Q: The target is a transcription regulator PadR N-terminal domain-containing protein from Candidatus Aminicenantes bacterium.

Target sequence: MRREMTYLSRIEEILLLAIWKLKENAYGIAIRRQVEKDTGISWLSEAIYAPLSRLKDKGYVTSIKAQRSTEKGGRPRIYYQLSPSGLGKLASLQKVNQSLWEGVPDLKKAAENG

Starting nanobody, numbered sequentially like the target: QVQLQESGGGLVQAGESLRLSCAASGGISSNYAMGWFRQAPGKEREFVASIFWGYGSSYAMDFVKGRFTISRDNSKNTLYLQMNSLKPEDTAVYYCAAGKVVGELNDAEKYNYWGQGTQVTVSS

In silico complex, binder last:
């Protein structure tokens, strides 16, 4: 039996969470802003799009390319949503994270008292 | 085998509302998307809105955002499209579609099952 655990990088997990939080508003700039809010780190555009493309290739996100035939001449936005597989993967990681942190006390208090 | 049957189309005046329904027979997988496409005479089929069947996340295109609302009732295996503030530009045959969508949600080729369509005509 071949079992391959599909691992997400930390960046990929952060992106799935950002897309989930943004719901219908998950487009490039919004995702970048959400990631900055969540991590406190400023990201370049390339650092967003490459992992998003990989998540799409893995089937964890879907995209919608807006039609450009409207009266507005600006560039259409690409919106992202978690696929059912992406949501399932995120739920699986949430369970693993809970298990990993089980039994770990408030580390800030531990560091202050040590 | 999934079969899809649309209903609720008709002739209305601009500014009025219609509610389209799409009854699914057979099992719709929880990992499928269901959606609405439309096709006006002489034009290509156009994605309108979709919803992921299992967890209910939805998206509607900007040209209908705020006017159309997609929803579903899992217990009745029925997809809905509430269409408000209808315009003559909304005149089209509306198709219900379902499928496992990977990649681009607005790509008609990703949908495996299609209804026969229901005509919506909006007069000025």
């Amino acid at each position: 039996m071949r079992r391959e655990m599909t691992y997400l990088s930390r960046i990929e997990e952060i992106l799935l969470l950002a897309i989930w939080k943004l719901k219908e508003n998950a487009y490039g700039i919004a995702i970048r802003r959400q990631v900055e809010k969540d991590t406190g780190i400023s990201w370049l555009s390339e650092a967003i799009y490459a992992p998003l493309s990989r998540l799409k290739d893995k089937g964890y996100v879907t995209s919608i390319k807006a039609q450009r035939s409207t009266e507005k001449g600006g560039r259409p936005r690409i919106y992202y949503q978690l696929s059912p597989s992406g949501l399932g993967k995120l739920a699986s990681l949430q369970k693993v994270n809970q298990s990993l942190w089980e039994g770990v006390p408030d580390l800030k208090k531990a560091a202050e008292n040590g | 085998q999934v079969q899809l049957q649309e209903s609720g189309g008709g002739l209305v005046q601009a500014g009025e509302s219609l509610r389209l329904s799409c009854a699914a027979s057979g099992g719709i997988s929880s990992n499928y998307a269901m959606g609405w496409f439309r096709q006006a005479p002489g034009k290509e089929r156009e994605f309108v809105a979709s919803i992921f069947w299992g967890y209910g996340s939805s998206y509607a295109m900007d040209f209908v955002k705020g006017r159309f609302t997609i929803s579903r009732d899992n217990s009745k295996n029925t997809l809905y499209l509430q269409m408000n503030s209808l315009k003559p530009e909304d005149t089209a045959v509306y198709y219900c579609a379902a499928g496992k969508v990977v990649g681009e949600l607005n790509d008609a080729e990703k949908y495996n099952y299609w209804g026969q369509g229901t005509q919506v005509t909006v007069s000025s």

A: None of these binders has been made or tested, so every structure and binding effect is a prediction.

Q: What happens when the nanobody's CDR3 takes Gly103 to Asn, Glu104 to Thr and Asn106 to Ile?

A: The modelled interface deteriorates sharply, with no reliable pose. Originally, Gly103 pairs backbones with target Ser63, Glu104 forms salt bridges with target Lys56 and Lys65, and Asn106 hydrogen-bonds to that Lys65's backbone. Removing the charge and a polar side chain may both hurt. The start remains the working design.

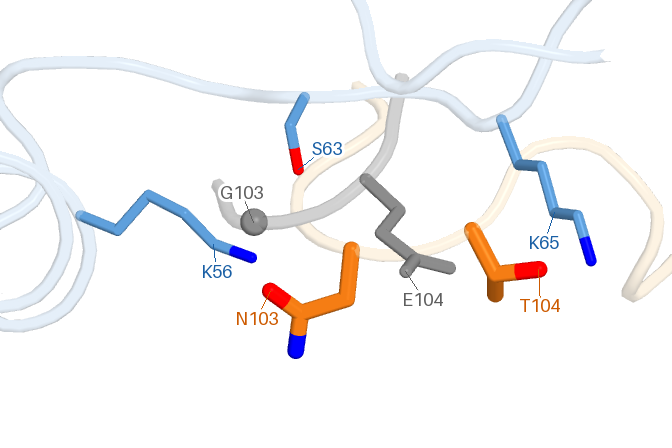
Gly103 to Asn and Glu104 to Thr near target Lys56, Ser63 and Lys65, with old side chains gray, new ones orange and target residues blue. Each close-up shows one of several predicted models, with close polar atoms joined by dashes; the description keeps to bonds found in a majority of the models.

Q: What about Tyr55 to Ser and Ser58 to Tyr in CDR2, with Val102 to Ala and Gly103 to Leu in CDR3?

A: This variant scores far below the working design and cannot be placed with confidence. Tyr55 normally rests against target Ser83, Pro84 and Leu87 and hydrogen-bonds to the Leu82 backbone. Serine is probably too short for that, though any of the four mutations could contribute.

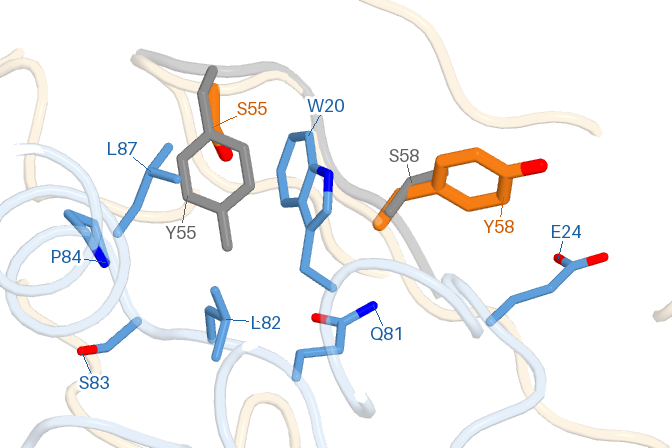
Tyr55 to Ser and Ser58 to Tyr, overlaid on the earlier pose near target Gln81, Leu82, Pro84 and Leu87.

Q: And Glu104 to Asp with Asn106 to Asp?

A: The pair is predicted to be damaging, and the pose becomes uncertain. Aspartate keeps the charge at 104 but is one carbon shorter, so it may reach the target's lysines less easily.

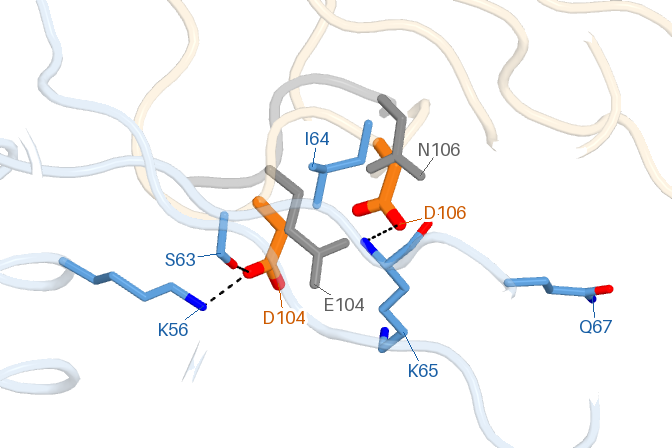
Asn106 to Asp and Glu104 to Asp beside target Lys56, Ile64 and Lys65.

Q: How does Ser57 to His in CDR2 fare with Glu104 to Ser and Asn106 to Trp?

A: It scores far below the working design, without a dependable pose. Ser57 only grazes target Gln81, so likelier causes are the missing charge at 104 and a bulky ring where Asn106 sits against target Ile64.

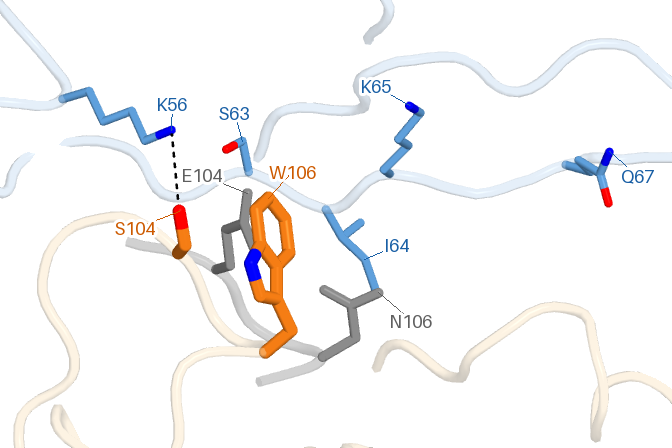
Asn106 to Trp and Glu104 to Ser near target Lys56, Ile64 and Lys65.

Q: Suppose the mutations are Ser57 to Arg, Ser58 to Thr, Tyr59 to Arg and Glu104 to Gln?

A: The modelled interface deteriorates severely, leaving the binding position unresolved. Tyr59 in CDR2 normally covers target Ile64 and Tyr79, a largely nonpolar patch that may suit arginine poorly. Glutamine also cannot form Glu104's salt bridges.

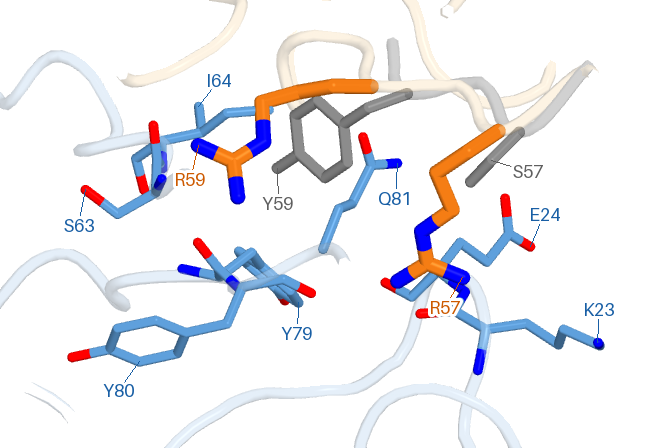
Tyr59 to Arg and Ser57 to Arg, overlaid on the earlier pose near target Ile64, Tyr79 and Gln81.

Q: What comes of Ser58 to Thr with Leu105 to Ala in CDR3?

A: They are predicted to be damaging, and no trustworthy pose emerges. Ser58 bonds to target Gln81, and Leu105 to target Ser63, through backbone atoms that both replacements retain. Leu105 also lies against target Ile64, so losing its hydrophobic bulk is a plausible cost.

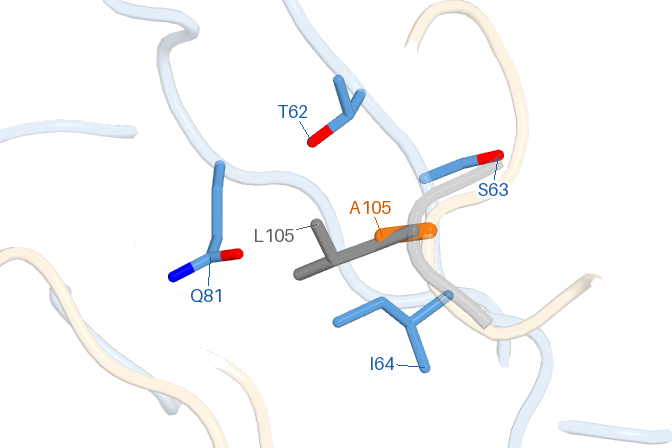
Leu105 to Ala beside target Thr62, Ser63 and Ile64.

Q: And Ser58 to Leu with Gly103 to Pro?

A: These are predicted to be tolerated, scoring about level with the working design. Pro103 keeps the backbone pairing with target Ser63 and adds a hydrogen bond to Thr62, while Leu58 has no lasting contact. The pose shifts: nanobody Phe47 meets target Ile64, and nanobody Tyr59 leaves its patch. Gains and losses may cancel, and neither mutation is kept.

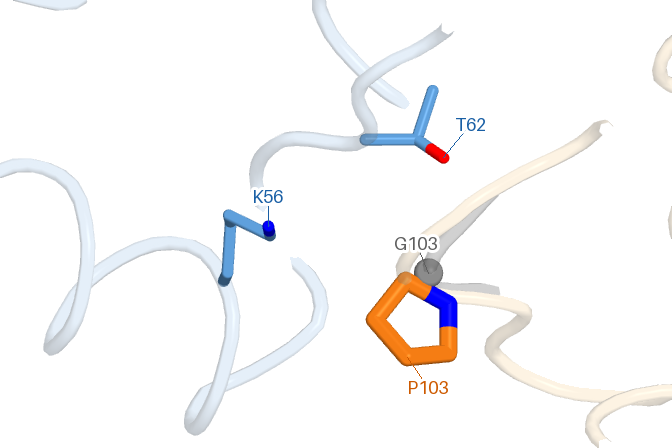
Gly103 to Pro near target Lys56 and Thr62.

Q: What about Asn31 to Leu in CDR1, Phe52 to Leu and Tyr55 to Trp in CDR2, and Asn106 to His?

A: The modelled interface deteriorates greatly, with no settled pose. Asn31, Phe52 and Tyr55 all lean on target Pro84, so three sides of one contact change together. Aromatic rings pack well against proline, and removing one while enlarging another may spoil the fit.

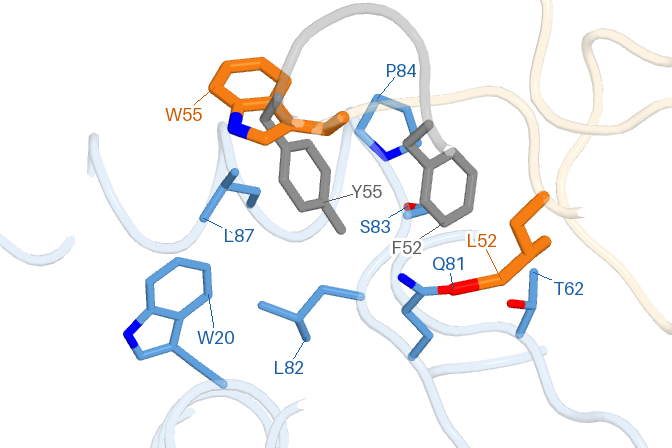
Tyr55 to Trp and Phe52 to Leu around target Leu82, Pro84 and Leu87.

Q: How does Phe52 to Trp do with Asn106 to Asp?

A: The modelled interface improves greatly, and this becomes the working design. Where phenylalanine meets only target Pro84, tryptophan also covers Thr62 and Ser83 and hydrogen-bonds to Gln81 and the Leu82 backbone. Its larger ring and NH group suit this partly polar surface. Nanobody Phe47 and Leu105 gain packing, although Tyr55 leaves target Pro84. Asp106 keeps asparagine's contacts, so tryptophan seems the main contributor, though it is not tried alone.

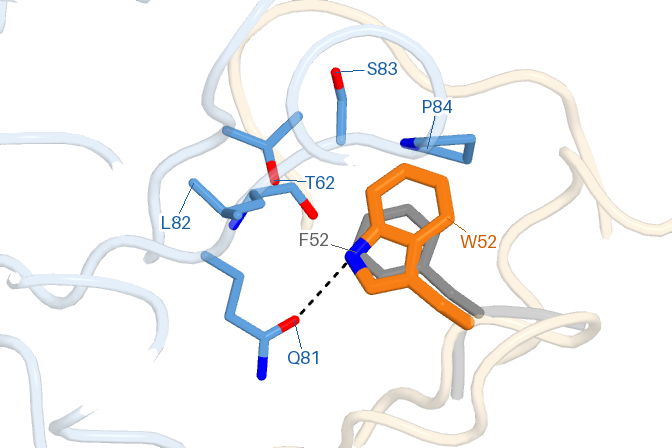
Phe52 to Trp among target Thr62, Gln81, Leu82, Ser83 and Pro84.

Q: From there, what do Trp52 to Tyr, Tyr59 to Val, Gly103 to Thr and Glu104 to Asp do?

A: They are predicted to be highly damaging, and the pose loses definition. Tyrosine may not reproduce tryptophan's coverage and hydrogen-bond geometry. Valine offers target Ile64 and Tyr79 less surface, and aspartate shortens the reach toward target Lys56.

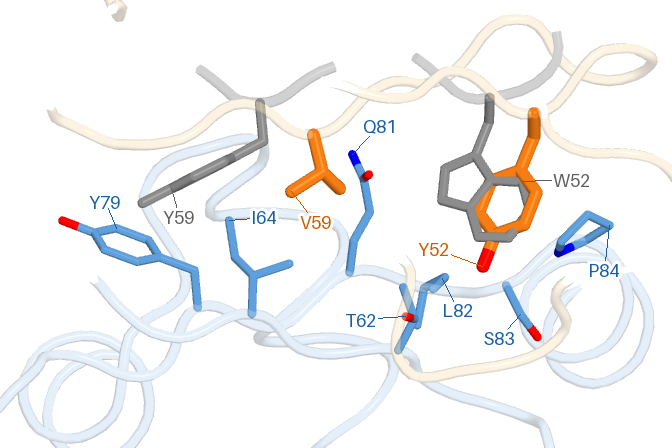
Trp52 to Tyr and Tyr59 to Val near target Thr62, Ile64, Tyr79 and Gln81.

Q: And Tyr59 to Arg, with Val101 to Leu and Asp106 to Glu in CDR3?

A: The variant scores far below the working design and lacks a convincing pose. Arginine again brings charge to the nonpolar patch, while glutamate may be too long to preserve Asp106's bond to the target Lys65 backbone. Val101 only brushes target Thr62, so its role is unclear.

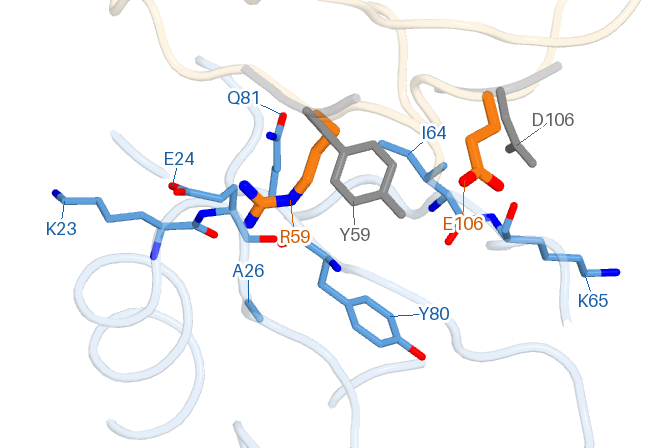
Tyr59 to Arg and Asp106 to Glu, overlaid on the earlier pose near target Ile64, Lys65 and Gln81.

Q: What follows from Ser30 to Thr in CDR1, with Gly54 to Ser and Tyr59 to Leu in CDR2?

A: The combination is predicted to be advantageous and becomes the working design. Leu59 keeps target Ile64 and Tyr79 covered and adds Gln81, suggesting that this patch needs no aromatic ring. Thr30 and Ser54 now skim target Pro84. Nanobody Tyr55 regains that proline, Ser57 gains a backbone bond to target Gln81, and framework Asp62 meets target Ala66, although Leu105 leaves target Ile64. No single mutation can be credited.

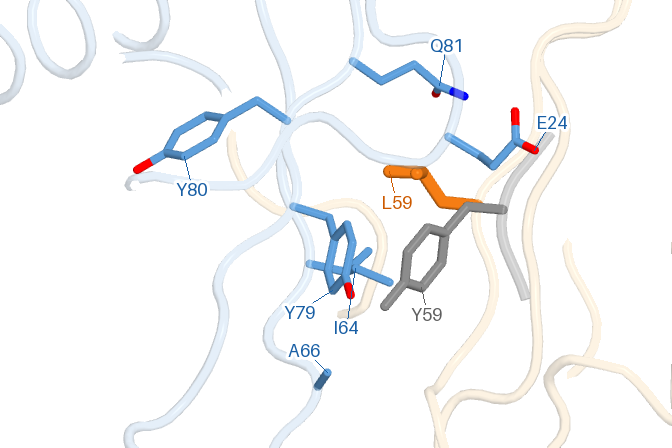
Tyr59 to Leu beside target Ile64, Tyr79 and Gln81.

Q: What about Trp52 to Leu, Ser57 to Thr and Asp106 to Tyr?

A: The modelled interface deteriorates sharply, with no credible pose. Leucine cannot make tryptophan's side-chain hydrogen bonds. Threonine may also crowd target Gln81, which Ser57 now engages closely, and tyrosine replaces a compact side chain beside target Ile64.

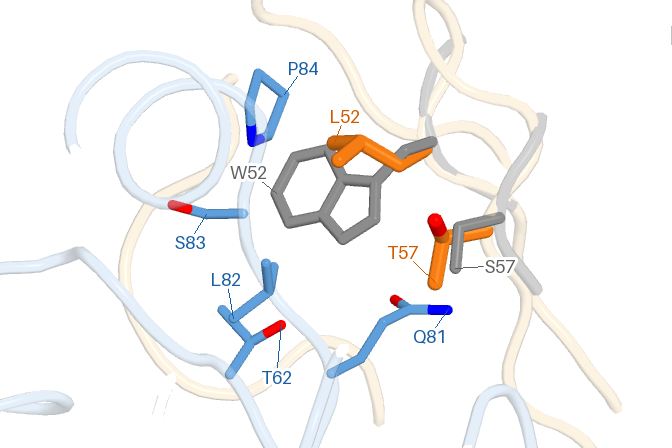
Trp52 to Leu and Ser57 to Thr, overlaid on the earlier pose near target Gln81, Leu82 and Pro84.

Q: And Trp52 to Met, Tyr55 to Phe, Ser58 to Val and Leu59 to Phe, all in CDR2?

A: Together they score far below the working design, and placement is uncertain. Methionine lacks tryptophan's NH and phenylalanine lacks tyrosine's hydroxyl, so both hydrogen bonds to the target Leu82 backbone are probably forfeited.

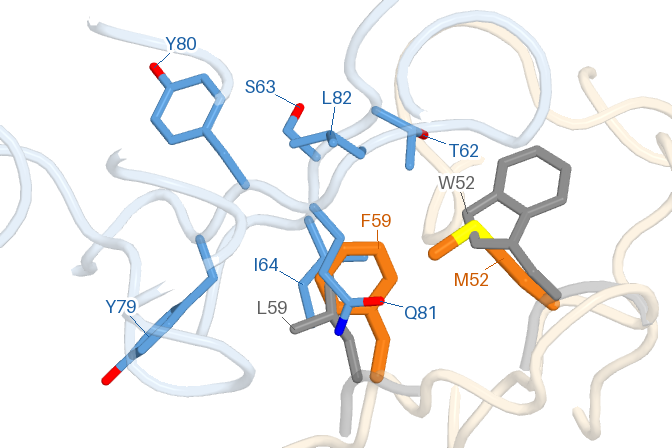
Leu59 to Phe and Trp52 to Met near target Ile64, Tyr79, Gln81 and Leu82.

Q: How does Asn31 to Asp fare with Val102 to Lys, Glu109 to Lys and Asn112 to Asp in CDR3?

A: The modelled interface improves, and all four enter the working design. Val102 only grazes the target, whereas the longer lysine hydrogen-bonds to the target Asp57 backbone and lies against Gly59. Framework Glu46 also meets target Arg68. Position 31 still just brushes target Pro84, and 109 and 112 make no lasting contact. Lys102 is the most visible explanation, but its effect is not isolated.

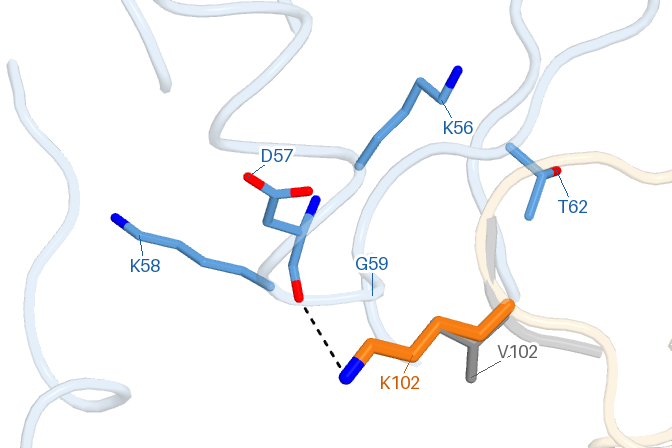
Val102 to Lys near target Lys56, Asp57 and Gly59.

Q: What happens with Ser29 to Pro in CDR1, Tyr55 to Thr and Leu59 to Tyr?

A: The variant scores below the working design. Thr55 keeps target Pro84 but loses Trp20, Leu87 and the Leu82 backbone bond. Tyr59 covers target Ile64 and Gln81 but not Tyr79, and position 29 stays out of contact. Nanobody Trp52 also loses both hydrogen bonds, suggesting that it depends on its neighbours.

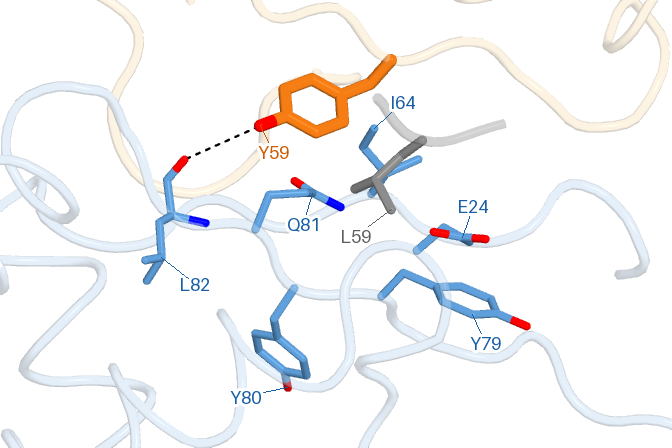
Leu59 to Tyr beside target Ile64, Tyr79 and Gln81.

Q: And Trp52 to Arg, Leu59 to Phe and Gly103 to Asn?

A: These are predicted to be severely damaging. Arg52 hydrogen-bonds to target Thr62 and Gln81 but gives up tryptophan's packing and its Leu82 bond. Nanobody Ser57 and Ser58 lose their bonds to target Gln81, despite some new packing elsewhere. Phe59 still covers target Ile64 and Tyr79, and Asn103 still pairs with target Ser63, so position 52 is the likeliest cause.

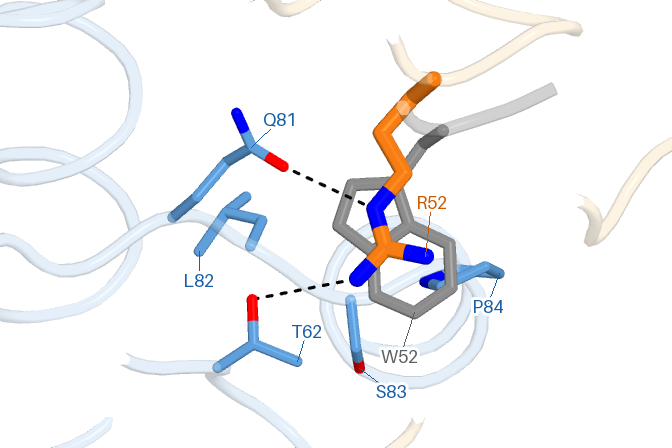
Trp52 to Arg among target Thr62, Gln81, Leu82 and Pro84.

Q: Which design is best overall?

A: The working design carrying Thr30, Asp31, Trp52, Ser54, Leu59, Lys102, Asp106, Lys109 and Asp112. It scores far above the start, with a confidently predicted interface.

Final sequence: QVQLQESGGGLVQAGESLRLSCAASGGISTDYAMGWFRQAPGKEREFVASIWWSYGSSLAMDFVKGRFTISRDNSKNTLYLQMNSLKPEDTAVYYCAAGKVKGELDDAKKYDYWGQGTQVTVSS

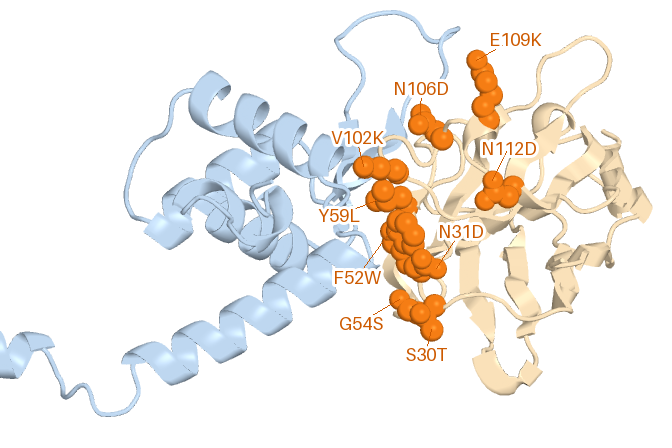
The final complex, with the target pale blue, the nanobody pale orange and side chains that differ from the start as orange spheres.

Q: What does this target want from a binder?

A: The predictions favor a nanobody that pairs ring packing with hydrogen bonds to the target's backbone. In CDR2, that means Trp52 across target Thr62 and Gln81 to Pro84, Tyr55 against target Trp20, Pro84 and Leu87, and both bonding to target Leu82. Small, polar Ser57 engages target Gln81, and hydrophobic Leu59 covers target Ile64 and Tyr79.

In CDR3, they favor backbone pairing from 103 and 105 to target Ser63, with leucine's bulk at 105. Lys102 reaches the target Asp57 backbone, Glu104 forms a salt bridge with target Lys56, and a compact Asp or Asn at 106 bonds to the target Lys65 backbone. Framework Glu46 pairs with target Arg68, although nanobody Arg38 and Lys43 put like charges nearby.

The predictions argue against replacing Trp52 or Tyr55, putting arginine at 59, shortening or neutralizing Glu104, and enlarging 106. Every variant combines mutations, so each of these preferences is an inference.